Biochemist: The target is a plant protein annotated as containing a leucine-rich repeat N-terminal domain, and our sequence may be just one domain of it.

Target: MWNNISGEIPVEIGNITSLELIFLSGNELTGAVPEQLGFLPNLRIMQIDDNKLSGPIPLSFANLNKTKHFHMNNNSLSGQIPAELSKLPNLIHLLLDNNNFSGILPPELSKTPNLTILYAFLFCPMCIVT

Starting 65-residue minibinder: MYFKTLEDAIRYSNEVAAEYAPGKHMRVAIERVEDEDDGEPLYDVQLEIYNDNGELVEIIYAPPR

This is the structural model for those sequences.
Amino acid sequence: MWNNISGEIPVEIGNITSLELIFLSGNELTGAVPEQLGFLPNLRIMQIDDNKLSGPIPLSFANLNKTKHFHMNNNSLSGQIPAELSKLPNLIHLLLDNNNFSGILPPELSKTPNLTILYAFLFCPMCIVT
Amino acid sequence: MYFKTLEDAIRYSNEVAAEYAPGKHMRVAIERVEDEDDGEPLYDVQLEIYNDNGELVEIIYAPPR
Repeated sequence: MWNNISGEIPVEIGNITSLELIFLSGNELTGAVPEQLGFLPNLRIMQIDDNKLSGPIPLSFANLNKTKHFHMNNNSLSGQIPAELSKLPNLIHLLLDNNNFSGILPPELSKTPNLTILYAFLFCPMCIVT
Repeated sequence: MYFKTLEDAIRYSNEVAAEYAPGKHMRVAIERVEDEDDGEPLYDVQLEIYNDNGELVEIIYAPPR
């Protein structure tokens, strides 16, 4: 069931070290994704898709060694997809489509050992036409 | 379309973005599946190209060899 939760994701969520599941899909959340979510040592599932989140994927997310599912699709995330996500040993699903990412898929993602689903939405303004 | 490695699937997707869809948005969907003949992984790639109005204008489909 979707809720009309609004505002920003509080940085204090990173203090809840026992947290295993984040399920905030289909809300009205705004602002940046807090880097503090990358400090959650037991996080297995991050579903923050279908919101109004903006800014980059935090590099701290490369610390999420237990996380299997990153659902971040359908937001306004920007910048480049971090190559450091390739180091995540348990990552299975990486859903990043319907955002504002630029550039290409980091080639390093080919080294993600368990990746089975990769969705992205890319814009490459520097591509050569001729 | 199917690739035997994730590396080839990503490389192909990036080549299409650079050569075929400059200045456009491209949706990439890569899914690992099992080859029915030998059980080894295959990577199924679907590429969708969108115009400036956000409308889907092309699906890039190459049959596997």

What does the site look like?

Structural biologist: The binder's second strand pairs with the target's backbone from T116 to L122, while its first helix covers target I104, L105, L109, S110 and L115. All structures and binding changes here are computed predictions, not laboratory measurements.

Biochemist: With the start as our working design, what does I10L/A18D do?

Structural biologist: It is predicted to be neutral. In the first helix, leucine keeps isoleucine's contacts with target L105, L109 and S110 and adds P107, while D18 settles against target I128. Binder E7 loses target S110, so some contacts are simply traded.

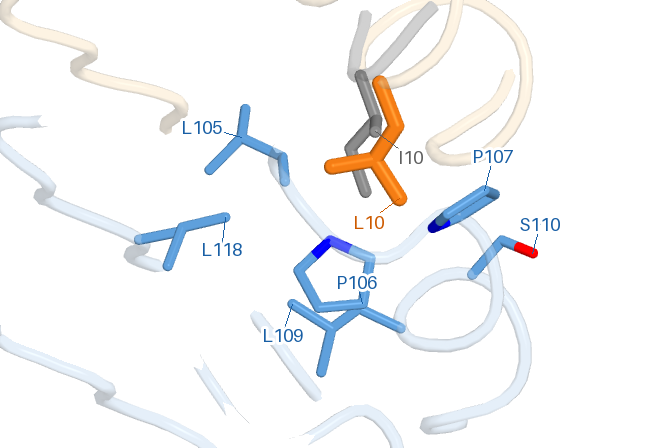
I10L beside target L105, P107, L109 and S110, with the old side chain gray, the new one orange and target residues blue. Only one of the repeated predictions is pictured each time, with dashes for its possible hydrogen bonds; the text goes by what most predictions agree on, which may be fewer bonds.

Biochemist: What about P22R/R27E?

Structural biologist: A predicted loss. Loop residue R22 reaches target C127, but strand position 27 gives up its salt bridge to target D97, keeping only F121. Placing one acid near another may be the cost, though the edits aren't separated.

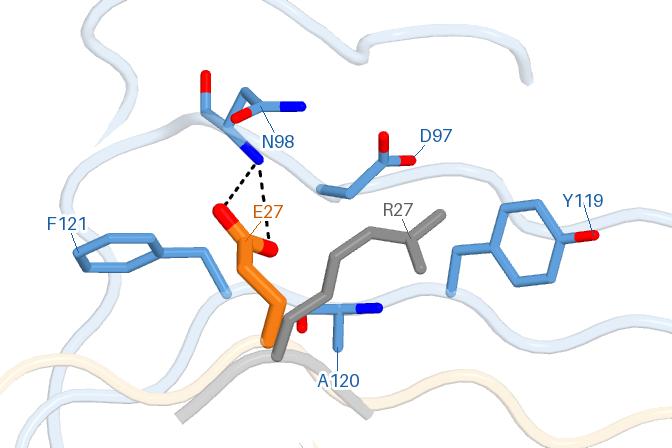
R27E near target D97 and F121.

Biochemist: And K4D/I10L?

Structural biologist: No appreciable change is predicted. Loop position 4 has no steady target contact either way, and L10 again adds target P107. That patch seems to accept either aliphatic side chain.

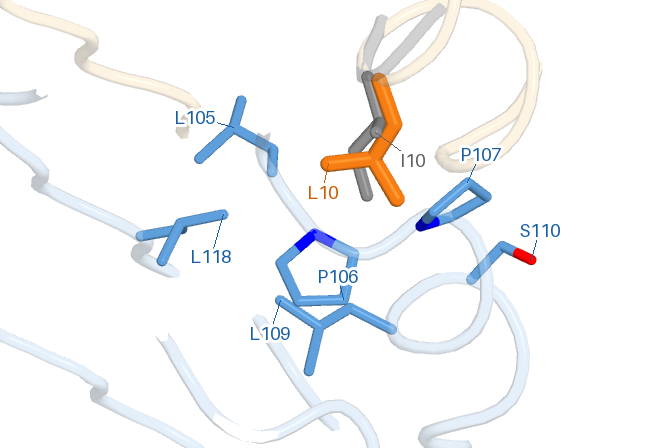
I10L among target L105, P107, L109 and S110.

Biochemist: How does A17V/I30L/R32H fare?

Structural biologist: This mutant is predicted to be neutral. V17 brings the helix against target I104, while L30 loses isoleucine's packing with target L118. Binder positions 30 and 32 retain their backbone hydrogen bonds to target L118 and T116, which may explain the tolerance.

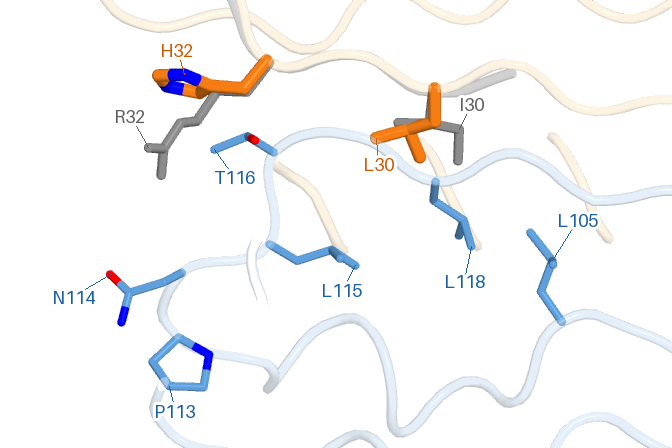
I30L and R32H alongside target T116 and L118.

Biochemist: What happens with L6S/K24M/A29F?

Structural biologist: It is predicted to be deleterious. In the helix, S6 hydrogen-bonds to the backbone of target S110 but loses leucine's contact with L115. M24 only grazes the target, as lysine does. F29 stays on target Y119, while binder Y50 leaves target F121. Lost hydrophobic packing is a plausible cause.

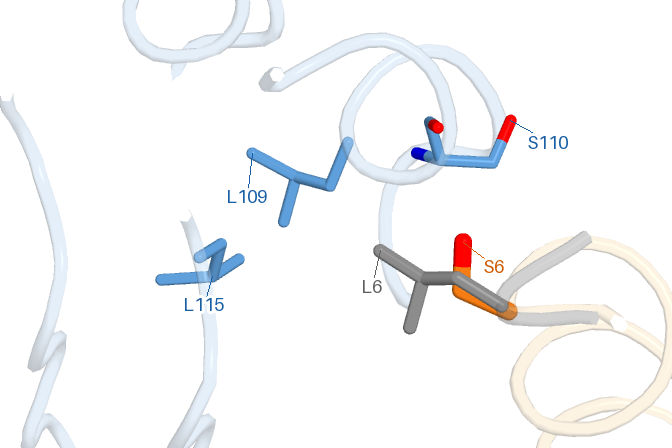
L6S near target S110 and L115.

Biochemist: And E7Y/I10Y/M26V?

Structural biologist: A large predicted loss. Originally, E7 touches target S110, I10 nestles among L105, L109 and S110, and binder M26 pairs with the backbone of target L122. The mutant cannot be placed reliably, so its contacts are unknown. Crowding by tyrosine at position 10 is only a guess.

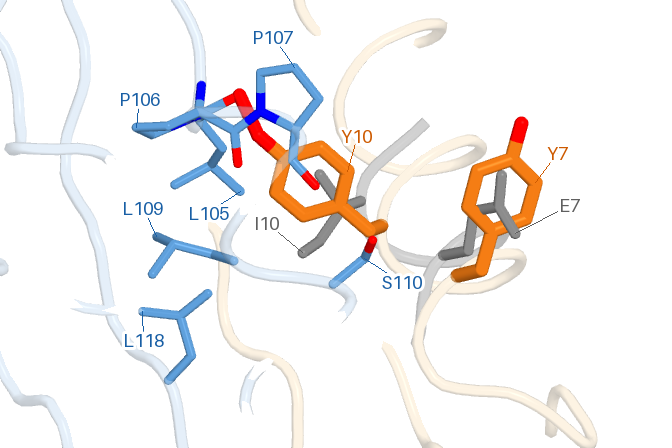
I10Y and E7Y with target L105, L109 and S110.

Biochemist: What does L6R/K24F/A29F give?

Structural biologist: It is predicted to be strongly deleterious. R6 keeps leucine's partners and hydrogen-bonds to the target backbone at L109, S110, T112 and L115, and F24 gains a backbone bond to target C124. Those bonds may not repay burying a charge. However, both position 6 mutants also carry A29F and lose binder Y50's contact with target F121, so the blame is uncertain.

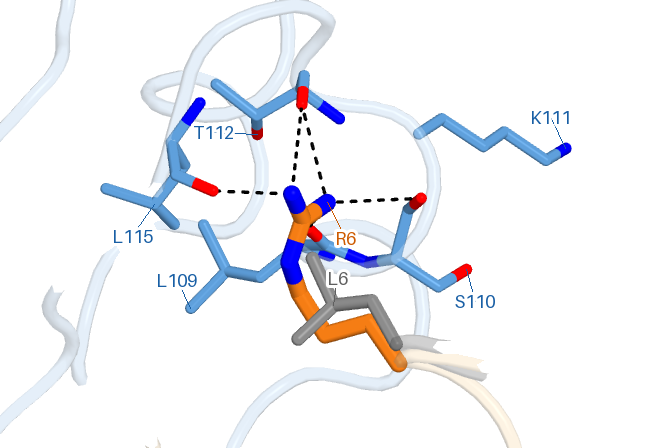
L6R beside target L109, S110, T112 and L115.

Biochemist: How about P22K/R27K?

Structural biologist: The prediction is essentially unchanged. Position 22 remains peripheral, and K27 still rests on target F121 without the salt bridge to D97. That suggests the bridge is dispensable.

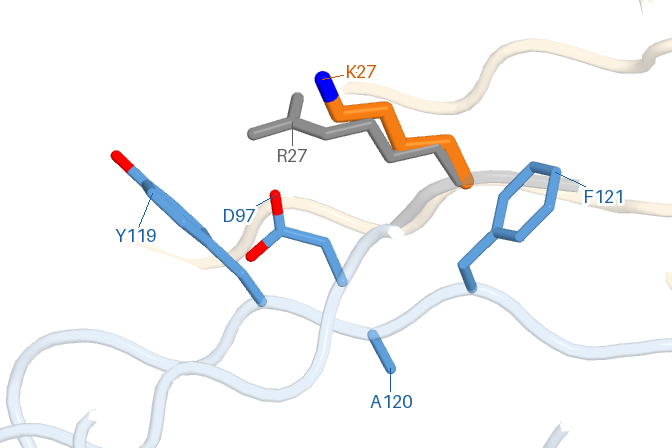
R27K near target D97 and F121.

Biochemist: And R27P/R32S?

Structural biologist: The predicted loss is large. S32 preserves arginine's contacts with target T116, while P27 keeps target F121 but not D97. Lysine also loses that bridge, so I suspect proline itself, whose ring restricts the backbone and suits a paired strand poorly.

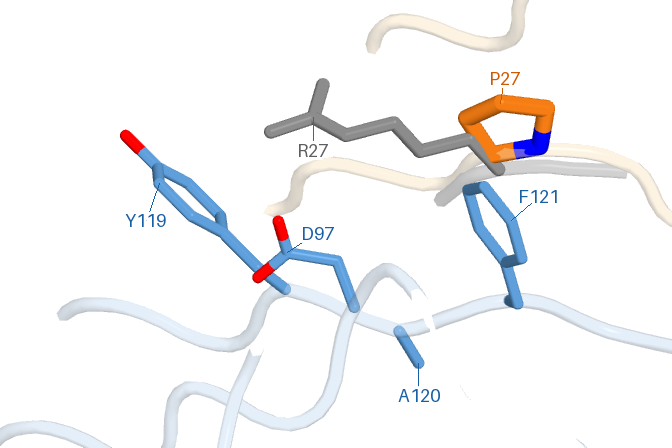
R27P with target D97, A120 and F121.

Biochemist: What if I10L/R27K are combined?

Structural biologist: Together they are predicted to be neutral. As before, L10 adds target P107 and K27 lets go of target D97. The working design is still the starting sequence.

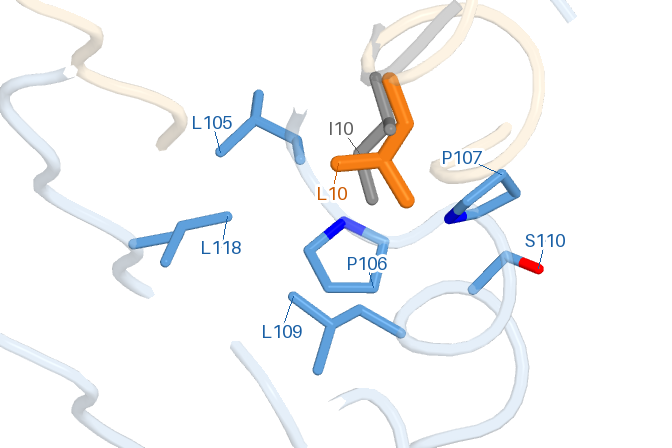
I10L next to target L105, P107 and L109.

Biochemist: What comes of L42I/Y61D?

Structural biologist: A predicted gain, and both edits enter the working design. Position 42 is in the third strand and 61 in a loop. Neither has a steady target contact before or after, so the contacts don't explain it.

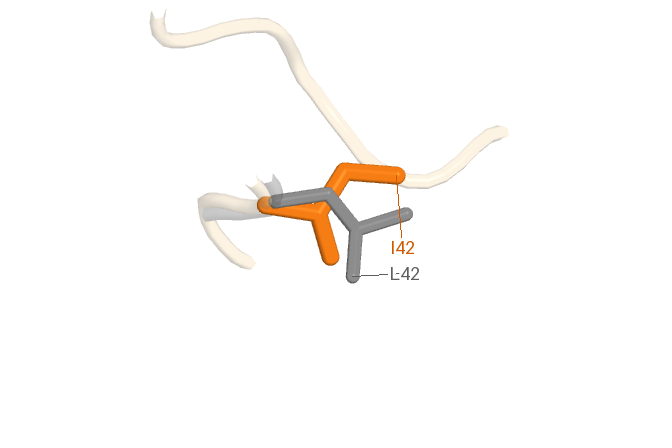
L42I, with no target residue close enough to draw.

Biochemist: On that background, what about E15Q/A18K/R27A?

Structural biologist: It is predicted to be neutral and isn't kept. Q15 loses a faint contact with target V129, while K18 adds target I104 to alanine's C127 and V129. A27 keeps target F121 without the D97 bridge, again suggesting the bridge is optional, although K18 could be compensating.

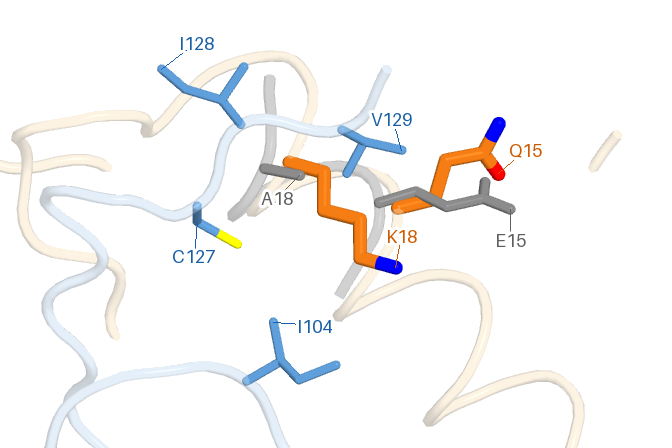
A18K and E15Q near target I104, C127 and V129.

Biochemist: And E7N/K24W?

Structural biologist: That pair is predicted to be deleterious. N7 sits more closely against target S110 than glutamate does, W24 merely brushes target L122 and F123, losing lysine's faint touch on C124, and binder A18 loses target C127. These small shifts offer no clear explanation.

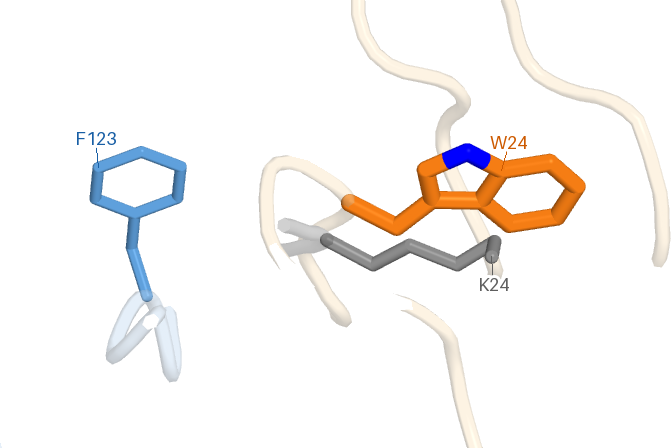
K24W beside target F123.

Biochemist: What does H25E/V28W do?

Structural biologist: It brings a predicted loss. On the second strand, E25 keeps histidine's contacts with target F121 and F123. W28 extends valine's packing from target L105 to A120 and L122, but binder N14 stops packing against L105. Tryptophan may crowd the helix, or the carboxylate may suit its aromatic neighbours poorly.

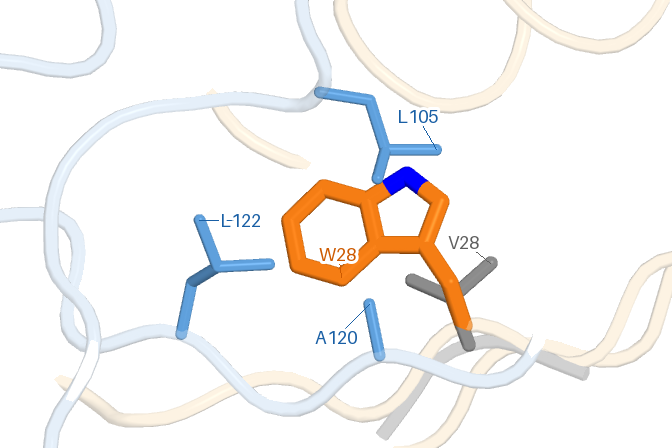
V28W among target L105, A120 and L122.

Biochemist: How does A17M/I60V fare?

Structural biologist: It is predicted to be beneficial, and both edits are carried forward. Where alanine makes no steady contact, M17 reaches target I104, L122 and C124. Its long, flexible side chain plausibly fills a hydrophobic patch that valine, touching only I104, cannot span. Position 60, in the fourth strand, stays off the interface, but its contribution can't be excluded.

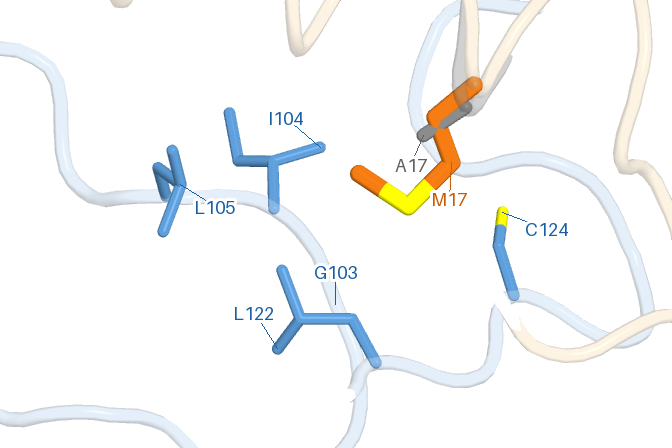
A17M with target I104, L122 and C124.

Biochemist: And Y20D/P22K/D38T?

Structural biologist: A predicted gain, so this becomes the working design. Helix position 20 and loop position 38 have no lasting target contact in either form, and position 22 only shifts a glancing touch from target C124 to C127. The contacts leave this gain unexplained.

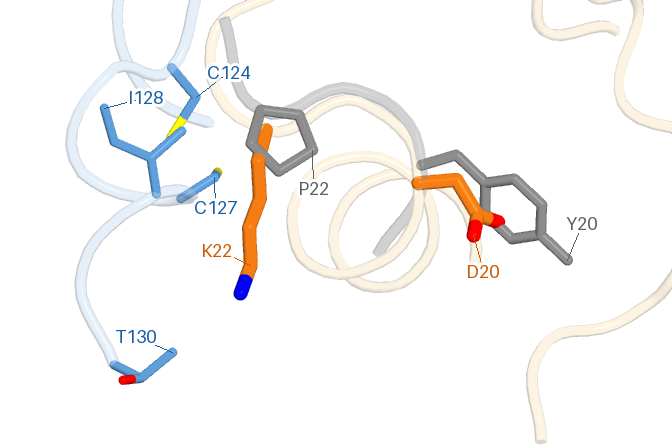
P22K and Y20D near target C124 and C127.

Biochemist: Which design is best overall?

Structural biologist: The one carrying A17M/Y20D/P22K/D38T/L42I/I60V/Y61D, a large predicted gain over the start, with a confidently modelled interface.

Its sequence: MYFKTLEDAIRYSNEVMAEDAKGKHMRVAIERVEDEDTGEPIYDVQLEIYNDNGELVEIVDAPPR

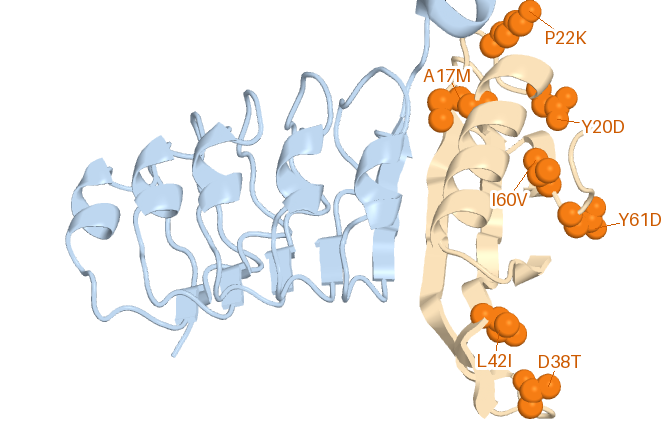
The whole final complex, with the target pale blue, the binder pale orange and side chains that differ from the start as orange spheres.

Biochemist: So what does this target want from a binder?

Structural biologist: The predictions favor a paired strand beside a helix with a hydrophobic face. Binder positions 26, 28, 30 and 32 make backbone hydrogen bonds to target L122, A120, L118 and T116. Binder H25, R27, A29, E31 and Y50 cover the target's aromatic Y119, F121 and F123. On the helix, the favored residues are leucine at 6, isoleucine or leucine at 10, asparagine at 14 to bond with the backbone of target L105, and methionine at 17. Position 27 accepts arginine, lysine or alanine in the combinations tried. The edits with little or no target contact are worth retaining, though their role is unclear.

The predictions disfavor mutants with glutamate or proline at 27, serine or arginine at 6, glutamate at 25, or bulky aromatics at 10, 28 or 29, as well as those replacing E7 or K24. Each of those edits comes with others, so these are cautions about combinations more than verdicts on single residues.